Q: The target is a DUF1292 domain-containing protein from Negativicoccus succinicivorans: MNDTEVKERLAELGVVETEAEDEVLLVQDFADGRYAVITDSEGRAPETFAEELYWTLYADDGEFLWTVTIQDGAALADLLAAGAGDEDLITRMSDLRAKNTEEFLNRQ

The starting antibody Fv, numbered sequentially along each chain, is: VH: EVQLVQSGAEVKKPGSSVKVSCKASGYSFSSSTISWVRQAPGQGLEWMGEIRLESGTTYYAQKFQGRVTITADESTSTAYMELSSLRSEDTAVYYCAKLRLLFSVLSYWGQGTLVTVSS VL: NFMLTQPHSVSESPGKTVTISCTRSSGSSKLKDAQWYQQRPGSAPTTVIYREGFPSSGVPDRFSGSIDSSSNSASLTISGLKTEDEADYYCQSYDGFIVIMVFGGGTKLTVL

Here is the predicted structure of the unmutated complex.
């Protein structure tokens, strides 16, 4: 998929452009008030979806919870599309985070 | 391009005050947060406080409460830090920095302002 | 308020890997996040890592960050050390709820 197709797919899956401070960010809201912010490696809205993305979870009061690296925008869209609700998605993101950590340590 | 340009070095006497300016450019100043950090010679970084410009709210580290005042002028995109009742241990480089609240990071720093307190 | 403790200095040979620790003092809250800054003599700090492992723009991927909840600590890992990595490194944490920012004491990295 190209960047346009990924961006359209993410929008259909509930990822919304949101103003935060002096920036525009990609945000996904959850029913319990938690939200995720999707960024590039600089913490900004991605200009391309062909590179690594960062999915960062926040509490409803804005407290940082954790982050996970996603291979690219297509992989992110697949993760979002496969979900059976908010908690299922967040659990699978947490599992991916744990898998990514194990792979990093094994490369050492 | 985000830039923070600070006022020049100052030499002050004990008991006086200093006001350091920090002019911002390249971004929307009025919705941002500016933090102030100092560094004494040969020492580490020490947070002094911040101003959240959207609300005008200020927060100060307990150590500086009562001696520091952080302000801003949105018409000139300039933040200020004033430290009163100066002592020799206040000799330091004073930095302003743009705080990205969402990421808890000081993403852009001013060049620093050396304030020397000596008799 | 809490403190962040770093080793005063670390050293390692070019091409090797170094890890710089940053441990939060005891209290009711655990360290969930840490940011890392590099400072060369005469210069302002620059961001190298924020959140658990986001490298800042222009920072090589041989720099990485991590959090270990069991030891209440963060780590900066630099692999493939180069002489240009010699600098002071500071960890930082921010509690946006009670609004307090804390820096570690700093670590001088020497590449020998």

A: All structures and outcomes here come from computation rather than measurement.

Q: What happens with serine in place of heavy Arg100 and asparagine in place of light Glu52?

A: The design is inferior to the start by the score. Heavy Arg100 forms a salt bridge with target Glu23, and light Glu52 with target Arg97. Neutral replacements cannot keep those pairings, and the model finds no reliable placement on the target.

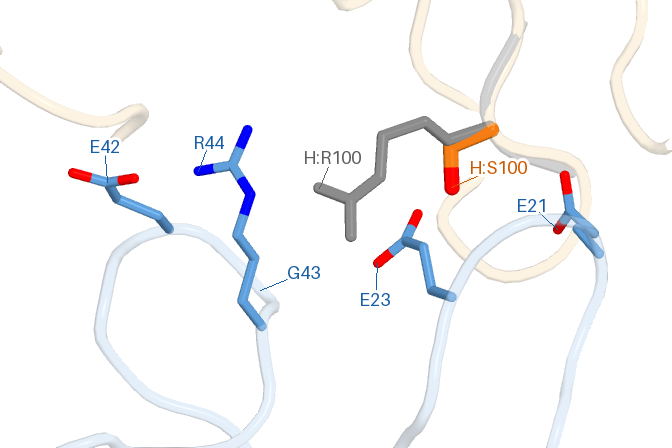
Serine (orange) in place of heavy Arg100 (gray), overlaid on the starting pose, with target residues including Glu23, Glu42 and Gly43 in blue. Each close-up shows one of several predicted models, with close polar atoms joined by dashes; the text counts only contacts that most of the models share.

Q: And arginine in place of heavy Lys98?

A: By the score it is inferior, so the start remains the current lead. The lysine pairs with target Asp22. Arginine keeps the charge, suggesting that shape matters too, but its own contacts are uncertain.

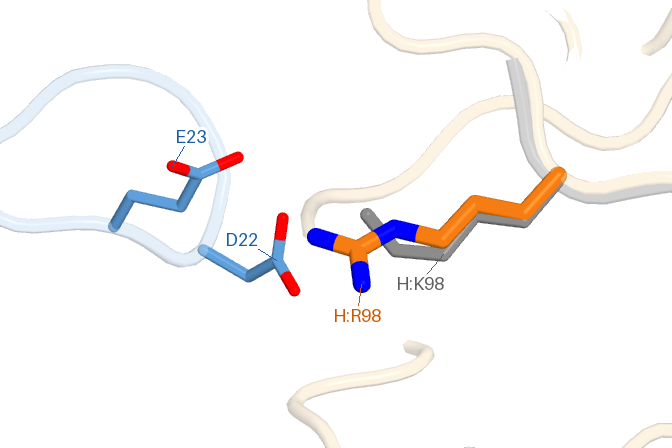
Arginine in place of heavy Lys98, overlaid near target Asp22 and Glu23.

Q: What about isoleucine in place of heavy Leu102, with methionine in place of light Phe54?

A: That pair scores as inferior. The leucine rests against target Val37 and Tyr58, the phenylalanine against target Tyr54. Both replacements stay hydrophobic, so altered shape may be responsible, though no dependable structure shows it.

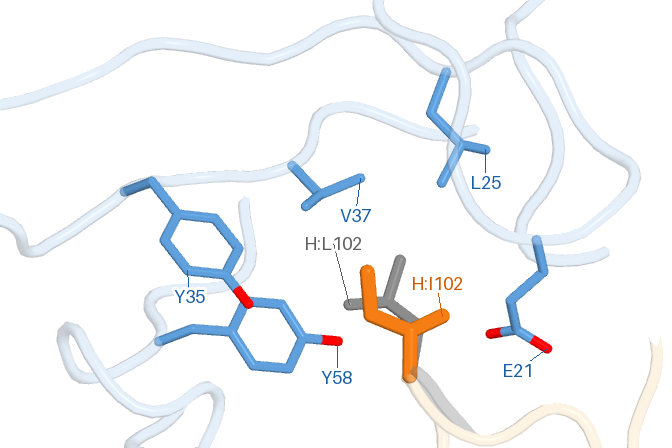
Isoleucine in place of heavy Leu102, overlaid near target Val37 and Tyr58.

Q: How does lysine in place of heavy Ser31 fare alongside valine in place of light Asp33?

A: It is inferior by the score. The serine lies against target Glu21 and the aspartate against target Phe64. The new arrangement is unresolved, and neither replacement can be blamed separately.

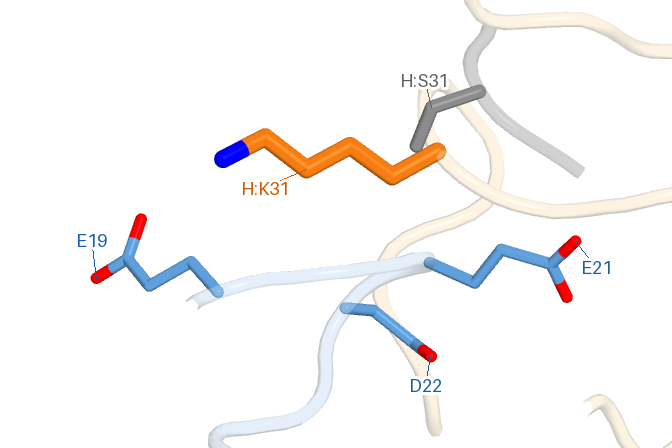
Lysine in place of heavy Ser31, with target Glu19, Glu21 and Asp22.

Q: Tyrosine in place of heavy Ser28, and glutamate in place of light Asp33?

A: The score rates this inferior too. The serine only grazes target Asp22. Lengthening the aspartate might disturb its fit against target Phe64, but the modelled complex is too uncertain to say.

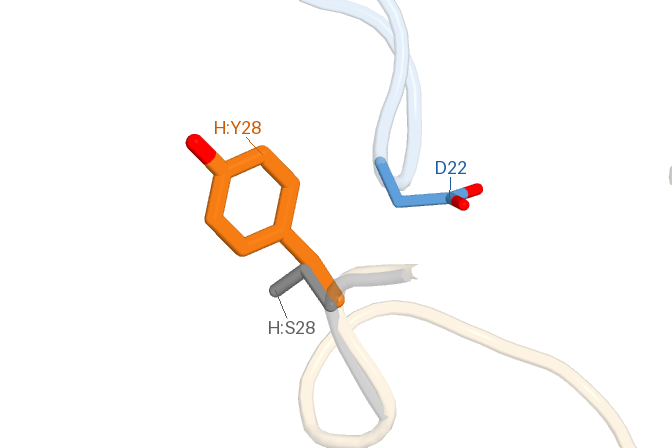
Tyrosine in place of heavy Ser28, overlaid near target Asp22.

Q: What does tyrosine in place of heavy Arg100 do?

A: It gives an inferior score and no clear docking. Besides pairing with target Glu23, the arginine hydrogen-bonds to the backbone of target Glu42 and Gly43. A neutral ring probably cannot reproduce that network.

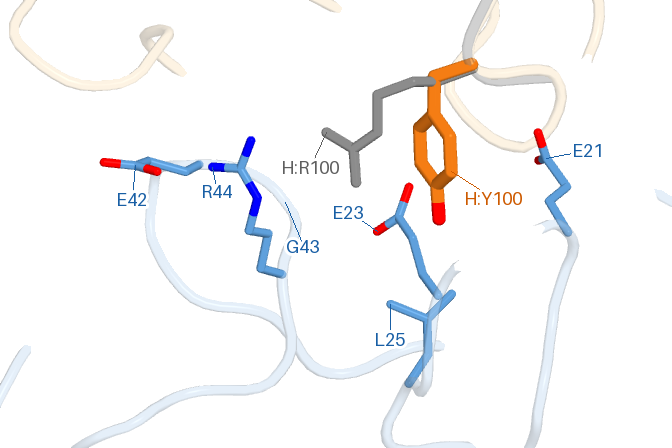
Tyrosine in place of heavy Arg100, overlaid near target Glu23, Glu42 and Gly43.

Q: And arginine in place of heavy Ser31?

A: This is inferior by the score. The serine touches target Glu21 in an acidic stretch, where a positive charge would seem suitable. The arginine cannot be placed reliably, so contacts leave the result unexplained.

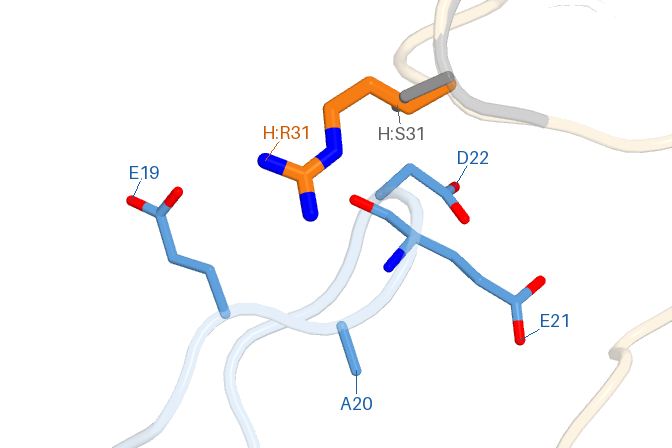
Arginine in place of heavy Ser31, overlaid near target Glu19, Glu21 and Asp22.

Q: What of valine in place of heavy Leu102, with glycine in place of heavy Ser104?

A: By the score, the design is inferior. Valine may fall short of target Val37 and Tyr58, which leucine reaches. The serine has no lasting target contact, but glycine could loosen the loop. No trustworthy structure settles which matters.

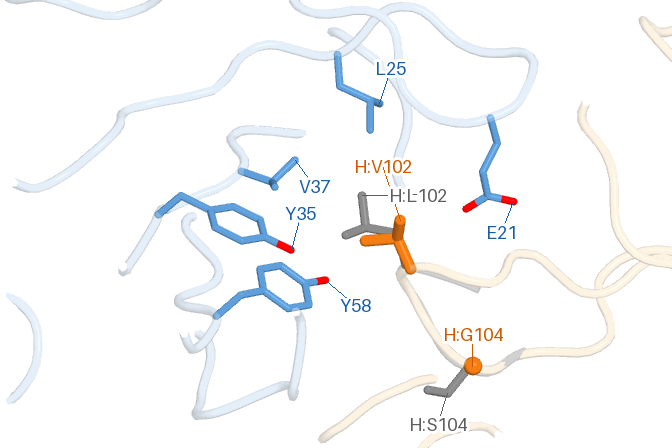
Valine and glycine in place of heavy Leu102 and Ser104, overlaid with target Val37 and Tyr58.

Q: Methionine in place of light Asp33?

A: It scores as inferior, with its placement unclear. Valine, glutamate and now methionine all appear in inferior designs, so the short aspartate may suit the space beside target Phe64, although only methionine is tested alone.

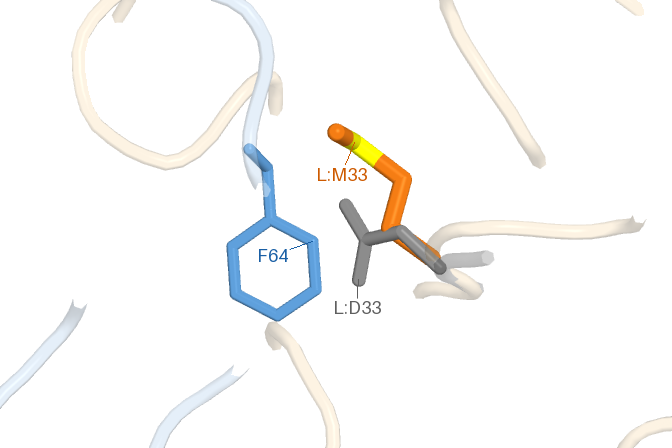
Methionine in place of light Asp33, overlaid near target Phe64.

Q: How about asparagine in place of both heavy Tyr27 and light Lys32?

A: That is inferior by the score. The tyrosine merely brushes target Asp22, while the lysine forms a salt bridge with target Glu63. Losing the charge is a plausible cost, but the new contacts are unknown.

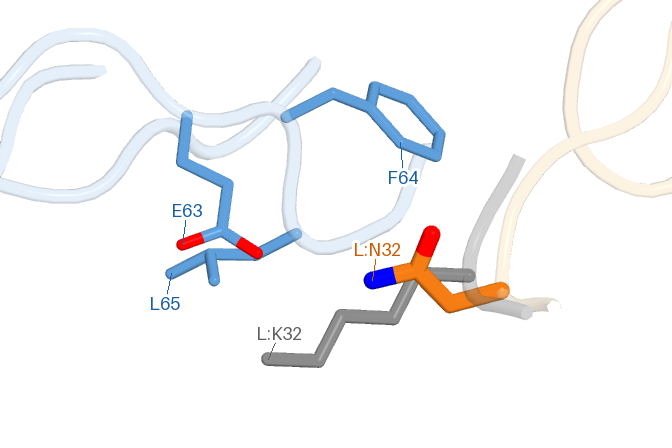
Asparagine in place of light Lys32, with target Glu63, Phe64 and Leu65.

Q: And leucine in place of heavy Lys98, with asparagine in place of light Ser57?

A: The score is inferior, leaving the start as the current lead. Leucine cannot keep the salt bridge to target Asp22, and asparagine may alter the serine's hydrogen bond to target Glu42. The model settles on no convincing complex.

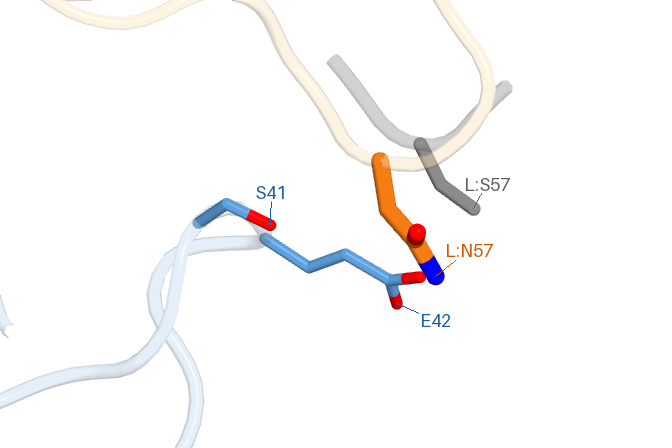
Asparagine in place of light Ser57, overlaid near target Ser41 and Glu42.

Q: What about lysine in place of heavy Ser31, with arginine in place of light Phe97?

A: This design is far superior by the score and becomes the current lead, carrying both replacements forward. Heavy Lys31 keeps the serine's contact with target Glu21, adds packing against target Asp22 and forms a salt bridge with target Glu19. Where the phenylalanine hardly reaches target Asp61, light Arg97 forms a salt bridge with target Glu63.

Elsewhere, target Glu21 gains a hydrogen bond from heavy Thr33 and loses its bond to the backbone of heavy Leu102, while light Lys32 settles against target Phe64. Matching the target's acidic patches probably helps, but neither replacement earns the credit alone: the same lysine appears in an inferior design alongside light Val33.

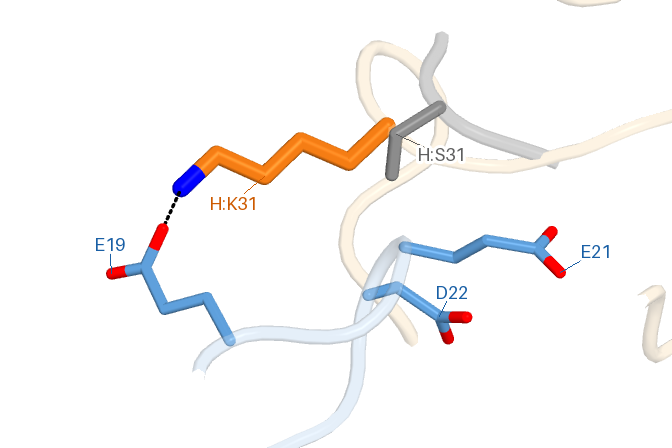
Lysine in place of heavy Ser31, with target Glu19, Glu21 and Asp22.

Q: What follows from asparagine in place of heavy Leu99 and isoleucine in place of light Phe54?

A: Against the current lead, it is far inferior by the score. The leucine has only marginal contact with target Glu21, though it may support its own loop. The phenylalanine lies against target Tyr54 and Thr67, which isoleucine may cover poorly. The resulting geometry is uncertain.

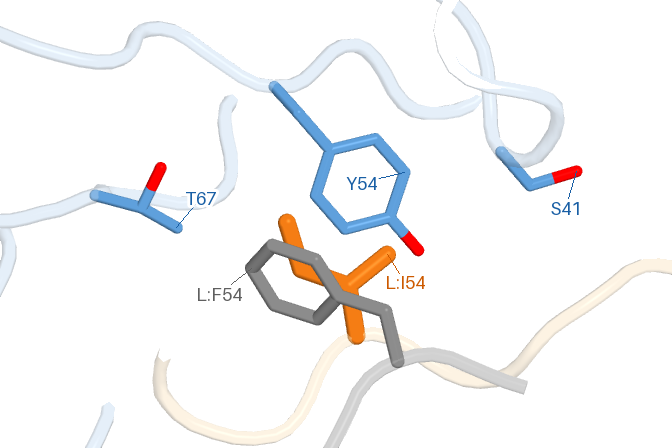
Isoleucine in place of light Phe54, with target Ser41, Tyr54 and Thr67.

Q: Proline in place of heavy Arg100, and lysine in place of heavy Leu102?

A: The score marks this far inferior, and no reliable complex emerges. Proline removes the charge that pairs with target Glu23 and constrains the backbone. Lysine brings a charge where leucine meets target Tyr35 and Tyr58. Either could be costly.

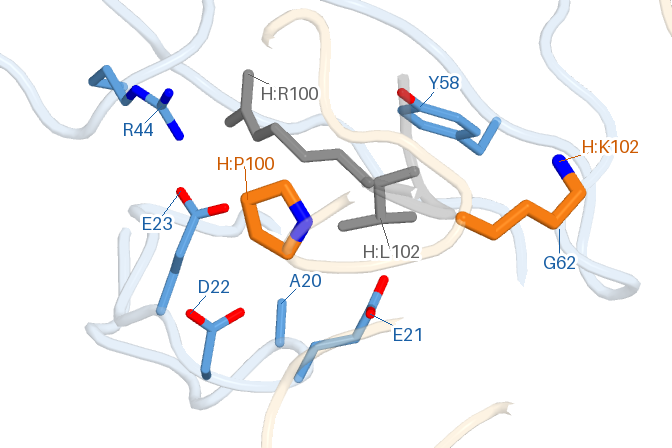
Proline and lysine in place of heavy Arg100 and Leu102, overlaid near target Glu23, Arg44 and Tyr58.

Q: How does tryptophan in place of light Arg51 do?

A: It is far inferior by the score. The arginine hydrogen-bonds to target Tyr58 and leans on target Phe64. A bulky, rigid ring may not fit there despite the aromatic neighbours, though its position is unresolved.

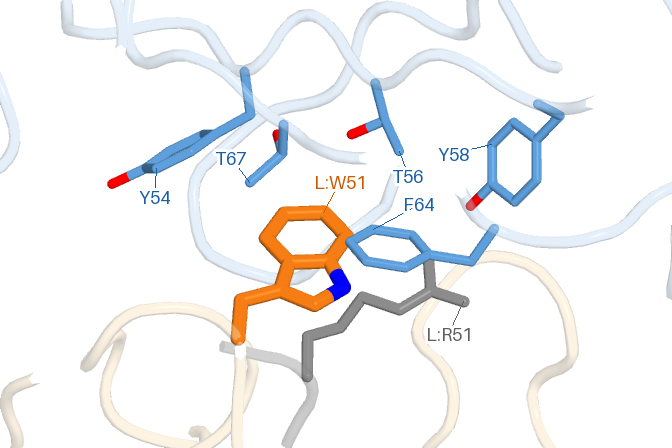
Tryptophan in place of light Arg51, with target Tyr58 and Phe64.

Q: And arginine in place of light Pro55?

A: By the score it is superior, so the replacement joins the current lead. The proline skims target Ser41, and the arginine only skims target Ser41 and Glu42. Light Glu52 gains a hydrogen bond to the backbone of target Thr67, while heavy Phe103 loses contact with target Thr39 and light Tyr50 loses its bond to target Gly43. Added positive charge or a freer backbone might help, but the contacts give no clear explanation.

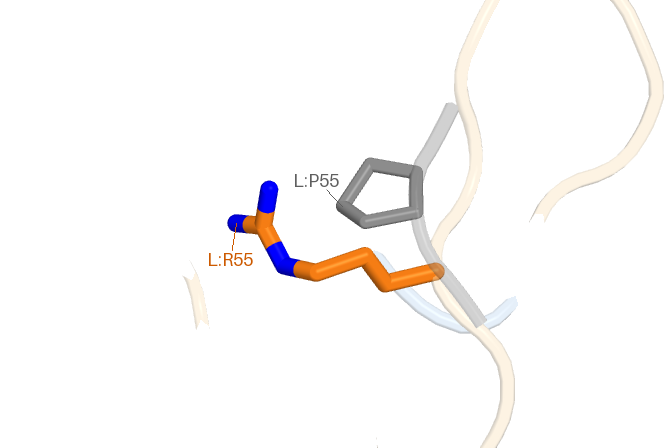
Arginine in place of light Pro55, with no target residue close enough to draw.

Q: What about serine in place of heavy Tyr27 and glycine in place of heavy Ser32?

A: That design scores as far inferior. The tyrosine now rests against target Asp22, while heavy Ser32 lightly touches target Glu21 and Asp22. Smaller residues may sacrifice packing or loop stability, but there is no dependable structure to check.

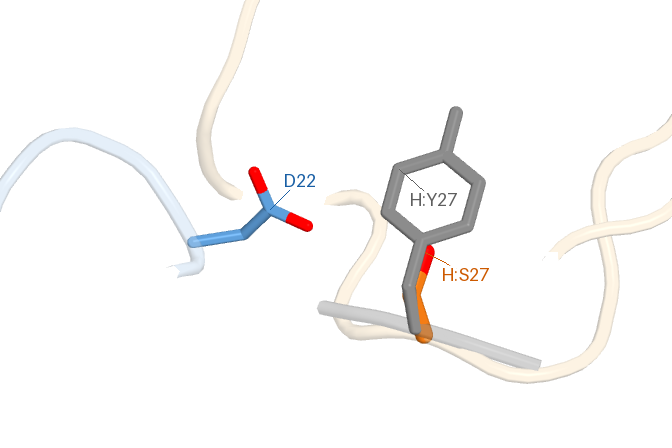
Serine in place of heavy Tyr27, overlaid near target Asp22.

Q: And tyrosine in place of heavy Ser28, with asparagine in place of heavy Lys31?

A: It is far inferior by the score. Tyrosine, like serine, only grazes target Asp22. Asparagine still touches target Glu21 but lacks the lysine's salt bridge to target Glu19 and packing against target Asp22. Heavy Thr33 also loses its bond to target Glu21. These losses seem to outweigh new hydrogen bonds, such as heavy Tyr108 to target Arg44, though the tyrosine replacement may share the blame.

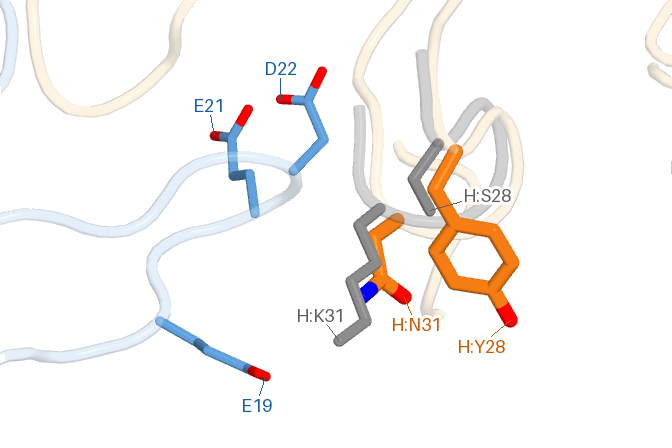
Tyrosine and asparagine in place of heavy Ser28 and Lys31, with target Glu19, Glu21 and Asp22.

Q: Which design ranks highest overall?

A: The one carrying heavy Lys31, light Arg55 and light Arg97 is far superior to the start by the score, with a confidently predicted interface: VH: EVQLVQSGAEVKKPGSSVKVSCKASGYSFSKSTISWVRQAPGQGLEWMGEIRLESGTTYYAQKFQGRVTITADESTSTAYMELSSLRSEDTAVYYCAKLRLLFSVLSYWGQGTLVTVSS VL: NFMLTQPHSVSESPGKTVTISCTRSSGSSKLKDAQWYQQRPGSAPTTVIYREGFRSSGVPDRFSGSIDSSSNSASLTISGLKTEDEADYYCQSYDGRIVIMVFGGGTKLTVL

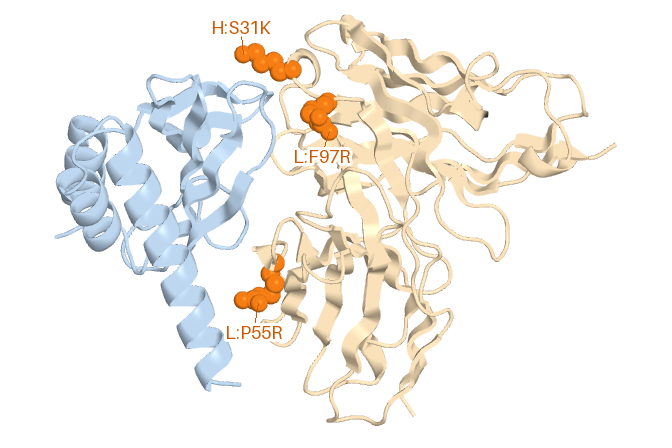
The final complex, with the target pale blue, the binder pale orange and side chains that differ from the start as orange spheres.

Q: What does this target want from a binder?

A: The predictions favor well-placed positive charges: heavy Lys31, Lys98 and Arg100 facing target Glu19, Asp22 and Glu23, respectively, and light Lys32 facing target Glu63. Light Arg55 and Arg97 belong to the favored combination, although neither holds a firm contact in the final model. Light Glu52 supplies a negative partner for target Arg97.

They also favor closely fitted packing: heavy Leu102 against target Val37 and Tyr58, the ring of light Phe54 against target Tyr54, heavy Tyr27 against target Asp22, and light Asp33 and Arg51 around target Phe64. Heavy Thr33 and the backbone of heavy Leu101 provide hydrogen bonds to target Glu21.

The predictions argue against neutralizing the salt bridges, reshaping those packing residues or assuming that any positive side chain will do, since arginine is inferior by the score at both heavy position 31 and heavy position 98.